# A nanobody against a helical face of a Weissella immunity protein

A tyrosine on one of the target's helices was the most distinctive residue of this site: in the starting model, it lay against side chains from the nanobody's CDR2 and CDR3 loops and also took part in a hydrogen bond. The target was a bacteriocin immunity protein from Weissella confusa. All structures and outcomes described here were computed, and none was tested by experiment.

Target sequence: MTVKSDVEAEIARVYKLAAVSRESNSLYLRVLKSAYVDLQHSKPQAVAYKLVNTIRTLKQNQIGIQIPDYVRESVERLNELSRAENYDPLAVQHWLANTAWNKTYLDYSDLK

Starting nanobody (VHH) sequence: EVQLVESGGGLVQAGGSLRLSCVASGIEVSLSMLAWYRQPPGNERDWVATILGSYLDYADSVKGRFTVSRDNAKNTLYLQMNSLEPEDTATYYCWDFWNKIWGQGTLVTVSS

Predicted starting complex, target first:
Amino acid sequence: MTVKSDVEAEIARVYKLAAVSRESNSLYLRVLKSAYVDLQHSKPQAVAYKLVNTIRTLKQNQIGIQIPDYVRESVERLNELSRAENYDPLAVQHWLANTAWNKTYLDYSDLK
Amino acid sequence: EVQLVESGGGLVQAGGSLRLSCVASGIEVSLSMLAWYRQPPGNERDWVATILGSYLDYADSVKGRFTVSRDNAKNTLYLQMNSLEPEDTATYYCWDFWNKIWGQGTLVTVSS
């Protein structure tokens, strides 16, 4: 098992559950697709960190999106993965930080 | 447009093997979250397997007997079915999670 494969598993698990949910939130589905694309050329720990930050940002905005239990459980796992193998996402975060939405898979229209 | 076309189904004796193909167009199978489902006669569709990158997951009823693989050059998803049982008789479908698209299905009949 690798950190990348564990992040892939979390993306796939959440996507399957979100896709059949009555609350079919296209924003979660798009975010998860974007994270998978990013995973092809980024450190899996950084992708996990960005996913966690994205989900927390959605919760803070309370734009009519409820956080299901299966998403909350995945956030905990992804947060652990963001630090796997002694990776320090805060050092990378400082280097990458320009705007709040660059720290997430969200764009401007998502935050309205 | 996204299309999925299954083939390779047929009549096979119990204990035999078949290889199903799902040829995709409008997507890249290497970057897609894809699945195999099956619908036994008179029943609902059952999940068989999912693939996303190196992530693979199988239904308990097929673990160890069925294998999913891809050929990226042919943009094709495969399902290798070994040690077939009469209970495996079904129409087999491939599914694209990203676009919510089914193939037309291919019938597998396992005789005793």
């Amino acid at each position: 098992m690798t950190v990348k494969s564990d992040v892939e598993a979390e993306i796939a698990r959440v996507y399957k559950l979100a896709a059949v949910s009555r609350e079919s939130n296209s924003l979660y589905l798009r975010v998860l697709k974007s994270a998978y694309v990013d995973l092809q050329h980024s450190k899996p720990q950084a992708v996990a960190y960005k996913l966690v930050n994205t989900i927390r940002t959605l919760k803070q905005n309370q734009i009519g999106i409820q956080i299901p239990d299966y998403v909350r459980e995945s956030v905990e796992r992804l947060n652990e993965l963001s630090r796997a193998e002694n990776y320090d996402p805060l050092a990378v975060q400082h280097w990458l930080a320009n705007t709040a939405w660059n720290k997430t898979y969200l764009d401007y229209s998502d935050l309205k | 447009e996204v299309q999925l076309v299954e083939s390779g189904g047929g009549l096979v004796q119990a204990g035999g093997s078949l290889r199903l193909s799902c040829v995709a167009s409008g997507i890249e199978v290497s970057l897609s979250m894809l699945a195999w489902y099956r619908q036994p006669p008179g029943n609902e569709r059952d999940w068989v397997a999912t693939i996303l990158g190196s992530y693979l997951d199988y239904a308990d009823s097929v673990k160890g007997r069925f294998t999913v693989s891809r050929d990226n050059a042919k943009n094709t998803l495969y399902l290798q079915m070994n040690s077939l049982e009469p209970e495996d008789t079904a129409t087999y479908y491939c599914w694209d999670f990203w676009n919510k698209i089914w193939g037309q299905g291919t019938l597998v009949t396992v005789s005793s």

Residues are numbered sequentially along each chain, without an antibody numbering scheme. The tyrosine was the target's Y36. In the binder's CDR2, L52 rested against it, G53 formed a backbone hydrogen bond with it, and S54, Y55 and D57 followed the target helix from E8 to K16. The binder's M33 in CDR1, with F97 and W98 in CDR3, gathered around another target tyrosine, Y15. Each round applied one or two swaps to the best design so far.

## CDR2 and its surroundings

Round 1, L52->A/Y55->F, came out far behind in the prediction. The binder's L52 had sat against the target's I11, A12 and Y36, and its Y55 against E8, A9 and A12. The variant could not be placed reliably on the target. Alanine removed most of a hydrophobic side chain, while phenylalanine removed only a hydroxyl, but the pairing left their effects unseparated.

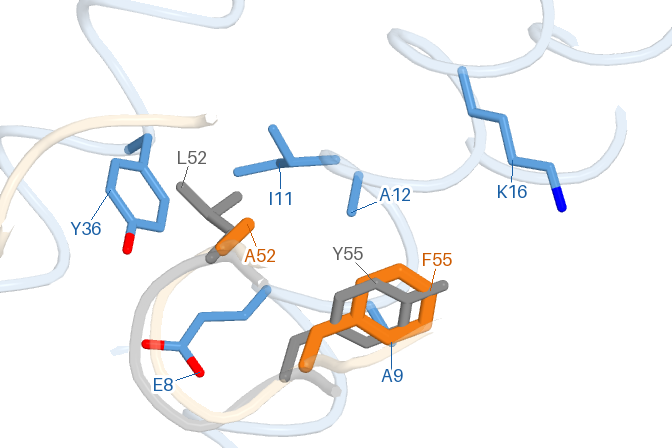
L52->A/Y55->F, with old side chains in gray, new ones in orange, and target residues including E8, I11, A12 and Y36 in blue. These views use one predicted model apiece and draw its polar contacts as dashes; some don't hold up in repeat predictions, and the text doesn't count them.

Round 2 tried Y55->I and brought a large predicted loss. The tyrosine ring had covered the target's E8, A9 and A12, and with isoleucine no dependable binding arrangement emerged. Alanines leave a helix surface fairly flat, and in the starting design a broad ring may have been the easier way to cover it.

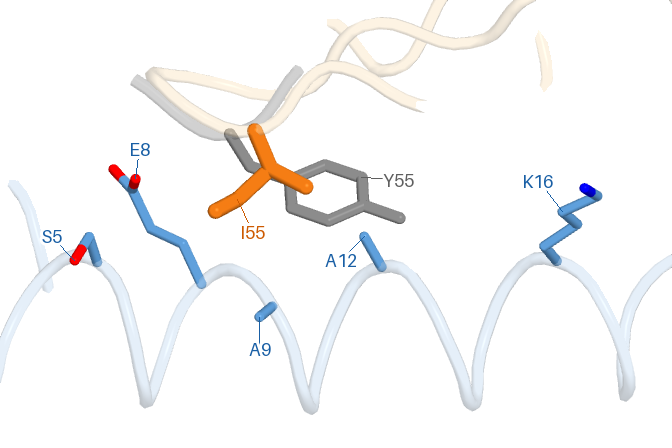
Y55->I beside the target's E8, A9 and A12.

With G53->Y, round 3 fell far behind in the prediction. Glycine had made the backbone hydrogen bond to the target's Y36, whereas the variant's position was uncertain. Having no side chain, glycine permits close approaches and unusual backbone angles, and a tyrosine could have interfered with either.

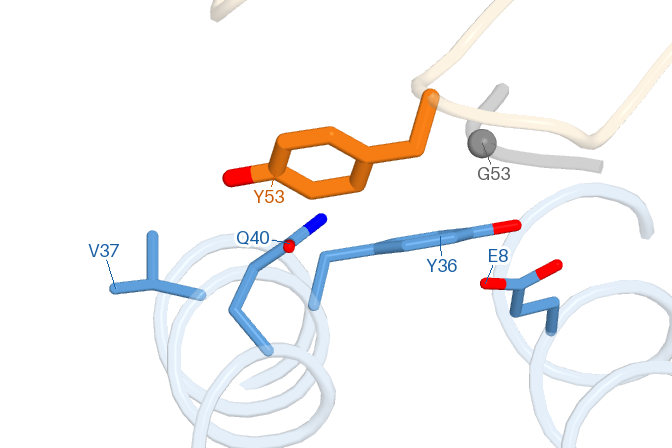
G53->Y with the target's Y36, V37 and Q40.

In round 4, L52->R produced a large predicted loss. Leucine had occupied the largely nonpolar patch formed by the target's I11, A12 and Y36, and the arginine variant found no convincing fit. Burying a charge there would probably have been costly, although shape alone might have been the obstacle.

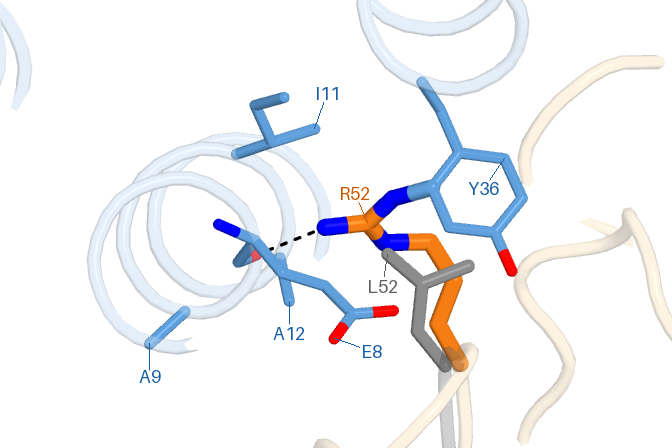
L52->R near the target's I11, A12 and Y36.

Round 5 combined S54->Y/K100->M and ended far behind in the prediction. The binder's S54 had hydrogen-bonded to the target's E8 through both backbone and side chain, while K100 in CDR3 had no consistent partner. The new contacts could not be trusted. A tyrosine hydroxyl lies much farther from the backbone than a serine's and may have overshot E8, but an effect of the methionine could not be excluded.

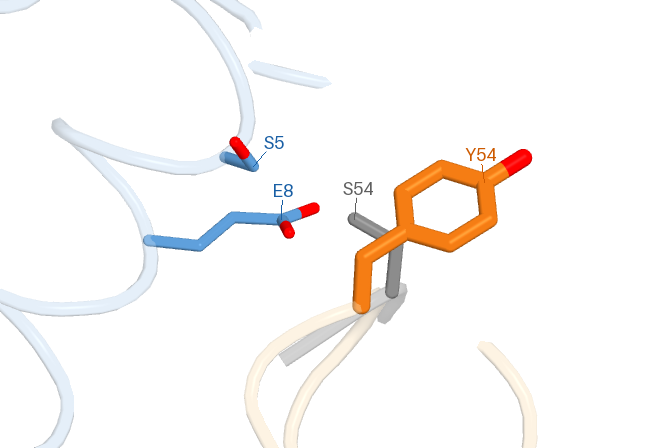
S54->Y beside the target's S5 and E8.

For T50->W/D57->Y in round 6, the result was a large predicted loss. The binder's T50 had only grazed the target's K16, while D57 had formed a salt bridge with it. The swaps removed the negative charge and put large rings near that lysine. Either change might explain why no well-defined complex appeared.

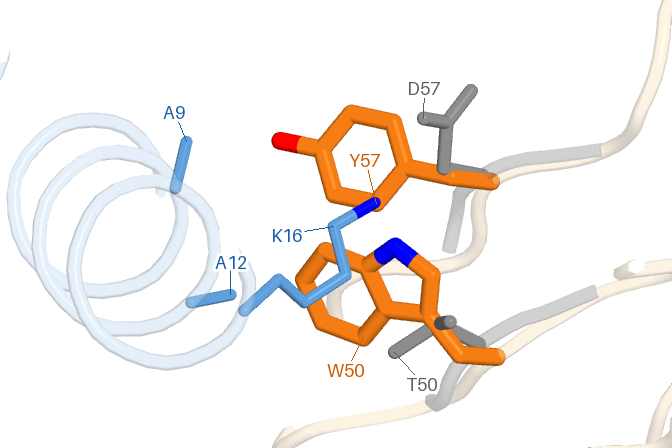
T50->W/D57->Y, overlaid on the earlier design's pose, with the target's A9, A12 and K16.

Round 7, G53->S/F97->L, came out far behind in the prediction. The binder's G53 had bonded to the target's Y36, and F97 had leaned on Y15 and K16 while making a backbone hydrogen bond to Y15. The swaps thus altered partners of both target tyrosines at once. With no credible placement of the variant, neither could be singled out.

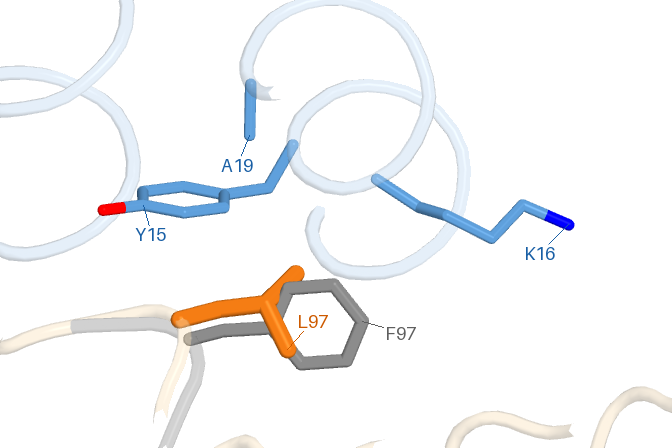
F97->L with the target's Y15, K16 and A19.

Round 8 made the swap L52->I, at a large predicted loss. Leucine's fit against the target's I11, A12 and Y36 gave way to an unresolved interface. Isoleucine is the same size and similarly hydrophobic, but it branches closer to the backbone, so this position appeared to depend on shape as well as nonpolar character. The starting design remained the best design so far.

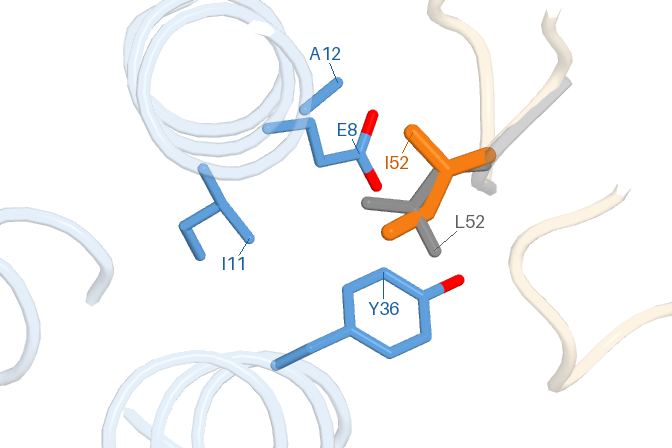
L52->I near the target's I11, A12 and Y36.

## CDR3 at the target's Y15, and CDR2 at its A9 and A12

Round 9 tried W98->F and came out ahead in the prediction. Phenylalanine lay against the same target residues as tryptophan had: Y15, K33 and Y36. Elsewhere, the binder's S30 gained a backbone hydrogen bond to the target's Y36, while F97 lost its backbone bond to Y15. The smaller ring may have let the loops settle differently while preserving aromatic packing among the tyrosines and the lysine's long side chain. F98 was carried forward.

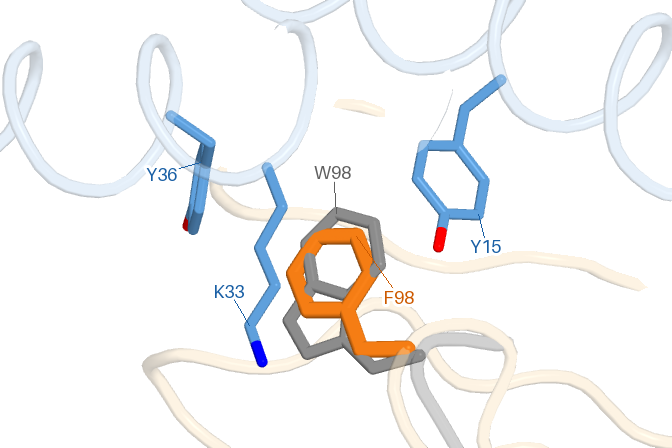
W98->F among the target's Y15, K33 and Y36.

In round 10, Y55->I/F97->E produced a predicted gain. In the best design so far, Y55 had touched the target's A9 and A12; isoleucine kept these and reached E8 as well. F97 had contacted the target's Y15, K16 and A19, whereas glutamate kept only Y15. The binder's M33 also lost touch with K16.

These contacts did not readily explain the gain. A negative charge may have suited the nearby target lysines, but E97 showed no salt bridge. Since Y55->I alone had fallen far behind in round 2, its effect seemed to depend on having F98, E97 or both alongside it. I55 and E97 were carried forward with F98.

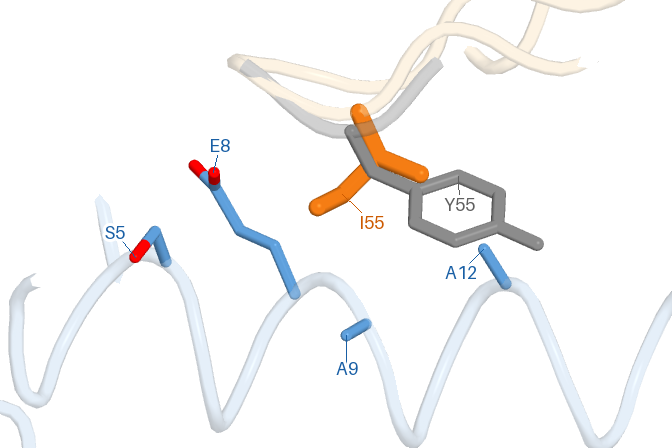
Y55->I beside the target's S5, E8, A9 and A12.

## The hydrophobic contacts around the target's Y36

Round 11 paired L52->Y/I55->L and landed far behind in the prediction. L52 had still rested on the target's I11, A12 and Y36, and I55 on E8, A9 and A12, but the variant had no reliable docking position. A poor fit for tyrosine would agree with the earlier swaps at position 52, though the altered branching at 55 could also have mattered.

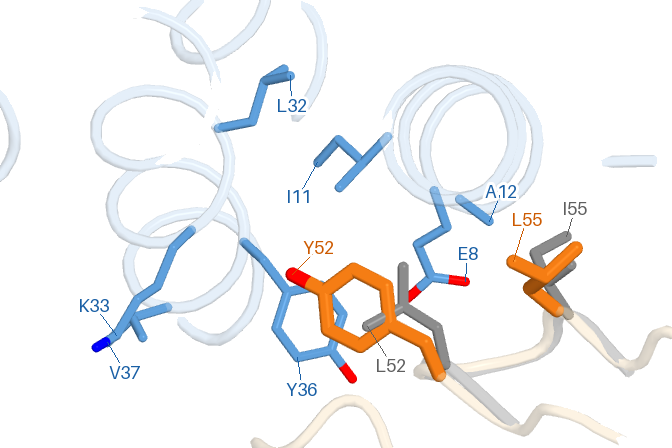
L52->Y/I55->L, overlaid on the earlier design's pose, with target residues including E8, I11, A12 and Y36.

The swaps L31->T/F98->L gave round 12 a large predicted loss. In CDR1, L31 had lain against the target's Q40. F98 had packed among the target's Y15, K33 and Y36, and by this stage also made a backbone hydrogen bond to K33. The variant's interface was too uncertain to read. It had given up both nonpolar reach at 31 and a flat ring at 98, and either may have counted.

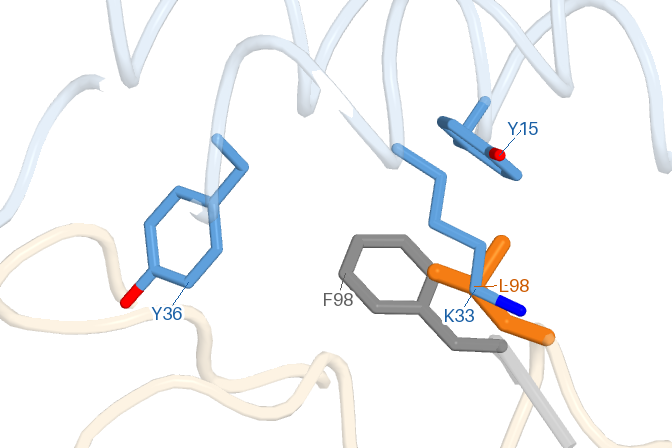
F98->L, overlaid on the earlier design's pose, with the target's Y15, K33 and Y36.

Round 13 tried F98->W, which came out far behind in the prediction. Phenylalanine's contacts with the target's Y15, K33 and Y36 were replaced by no dependable arrangement. The direction agreed with round 9, yet tryptophan had been accommodated in the starting design. The intervening swaps at 55 and 97 had perhaps made the binder less tolerant of the larger ring.

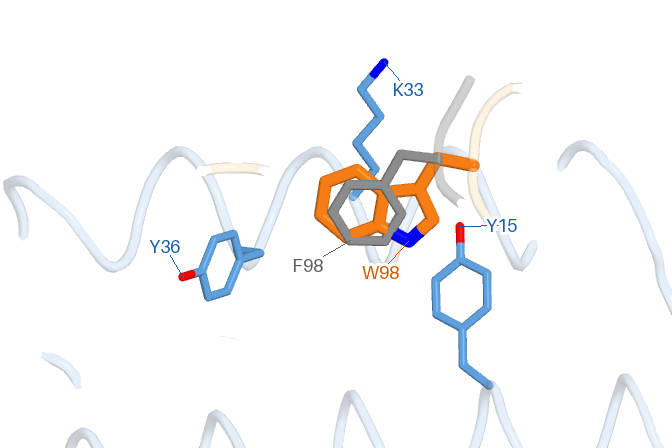
F98->W among the target's Y15, K33 and Y36.

In round 14, L52->F/F98->Y led to a large predicted loss. Both original side chains had touched the target's Y36, with L52 also meeting I11 and A12, and F98 meeting Y15 and K33. The variant could not be positioned with confidence. The ring at 52 may have been too bulky, or the added hydroxyl at 98 may have lacked room or a partner.

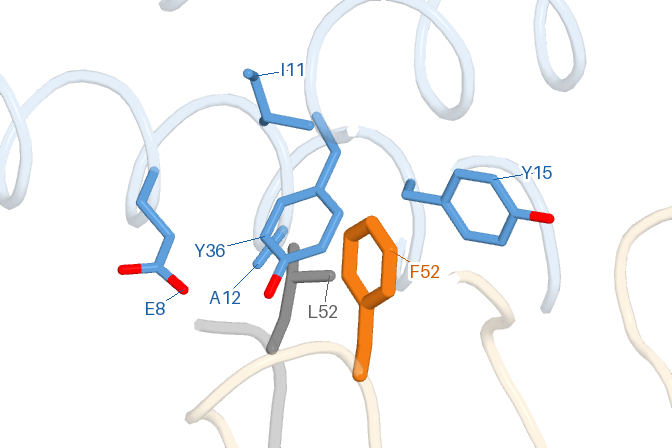
L52->F near the target's I11, A12, Y15 and Y36.

## The loops facing the target's E8, Y36 and Q40

Round 15, G53->A/I55->V, finished far behind in the prediction. G53 had supplied a backbone hydrogen bond to the target's Y36, and I55 had covered E8, A9 and A12. Although the swaps only added a carbon at one position and removed one at the other, no convincing complex remained. Crowding at 53 and shorter reach at 55 were both plausible causes.

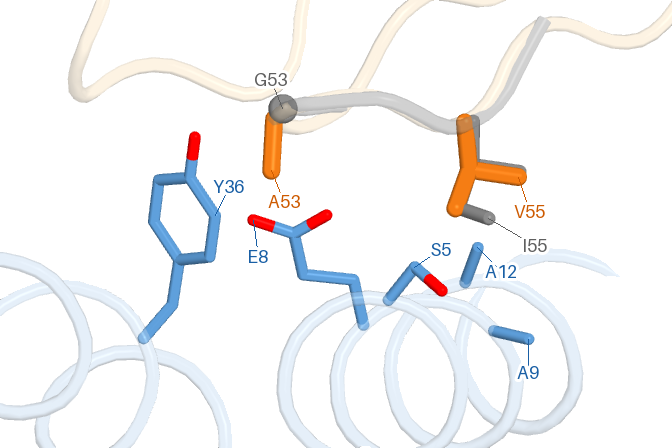
G53->A/I55->V, overlaid on the earlier design's pose, with the target's E8, A9, A12 and Y36.

With S54->L, round 16 showed a large predicted loss. Leucine preserved the backbone hydrogen bond to the target's E8 but could not replace the one made by serine's hydroxyl. The binder's I55 also lost contact with the target's A12. This single swap suggested that a small hydrogen-bond donor suited the glutamate's carboxylate, a reading that also fitted the tyrosine tried in round 5.

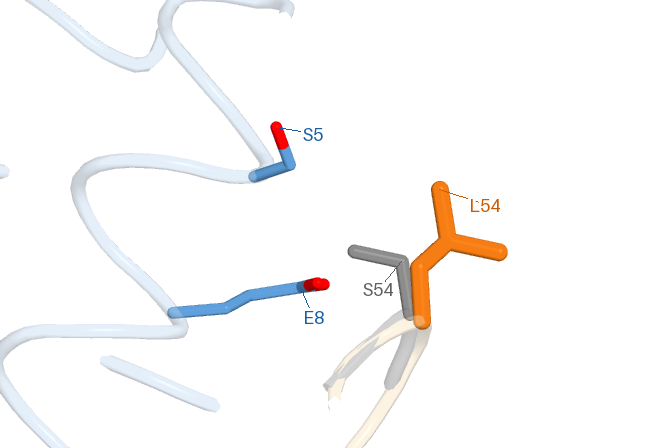
S54->L beside the target's S5 and E8.

Round 17 introduced L31->V and came out far behind in the prediction. Valine still touched the target's Q40, as leucine had. Elsewhere, however, the binder's S30 lost its backbone hydrogen bond to the target's Y36, and I55 no longer met A12. The shorter, beta-branched side chain may have shifted CDR1 and altered how the whole binder sat, even though its own contact survived.

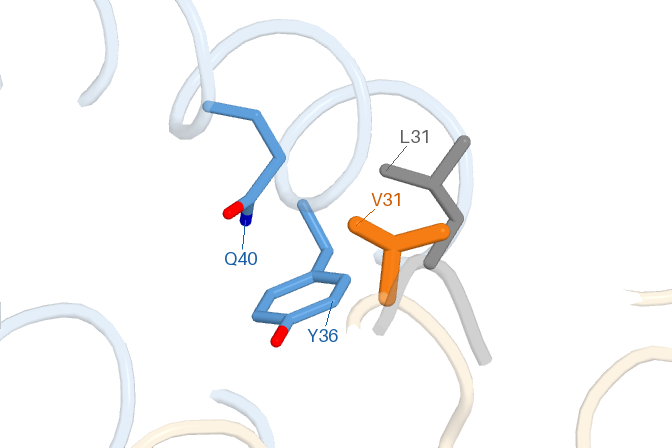
L31->V with the target's Y36 and Q40.

In round 18, G53->S/F98->I brought a large predicted loss. G53 had bonded to the target's Y36, and F98 had nestled among Y15, K33 and Y36; the variant offered no trustworthy contacts to compare. A side chain at 53 and the absence of a ring at 98 had each accompanied earlier losses, but their shares could not be separated here.

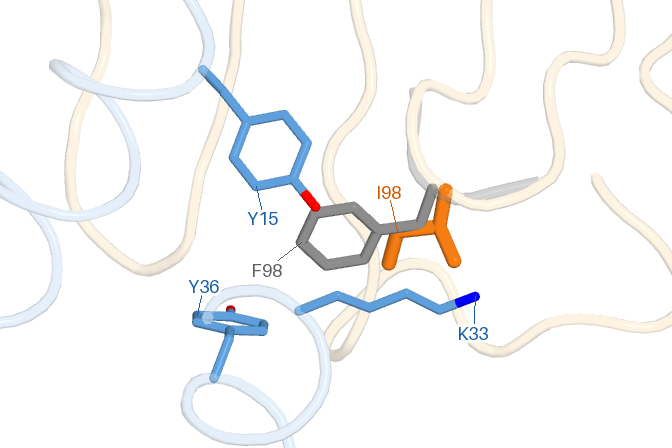
F98->I, overlaid on the earlier design's pose, with the target's Y15, K33 and Y36.

## The interface as a whole

The best design overall was the one from round 10, carrying Y55->I/F97->E/W98->F. It came out far ahead of the starting design in the prediction, and confidence in its modelled interface was moderate.

Final nanobody sequence: EVQLVESGGGLVQAGGSLRLSCVASGIEVSLSMLAWYRQPPGNERDWVATILGSILDYADSVKGRFTVSRDNAKNTLYLQMNSLEPEDTATYYCWDEFNKIWGQGTLVTVSS

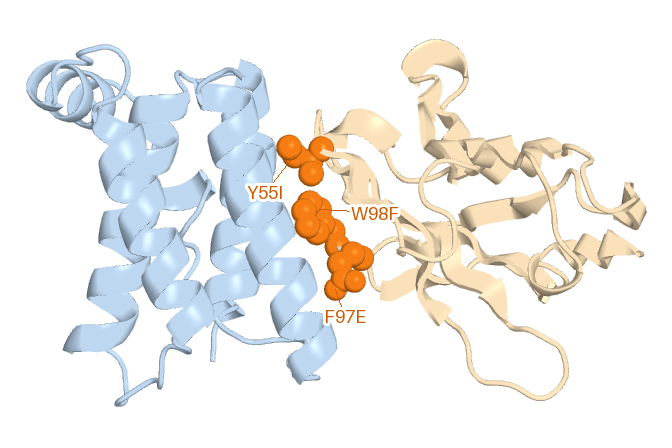
The whole final complex, with the target in pale blue, the binder in pale orange, and the changed side chains I55, E97 and F98 as orange spheres.

The predictions favored a closely fitted hydrophobic center around the target's Y36 and Y15. At binder position 52, that meant leucine against the target's I11, A12 and Y36, where even isoleucine fell far behind. At 98, it meant phenylalanine against Y15, K33 and Y36, preferred over tryptophan in both directions of the swap. Glycine at 53 kept a backbone hydrogen bond to Y36, and leucine at 31 met the target's Q40 while apparently supporting the neighboring bond from S30.

Around that center, the predictions favored a small hydrogen-bonding serine at 54 for the target's E8. The favored design also retained aspartate at 57 opposite the target's K16, although that position was never changed alone. Isoleucine at 55, over the target's A9 and A12, and glutamate at 97, beside Y15, were supported only as a pair in the presence of F98. The changes to avoid, on these predictions, were reshaping L52, adding a side chain at 53, putting a bulky residue at 54, shortening L31, and departing from a plain phenyl ring at 98.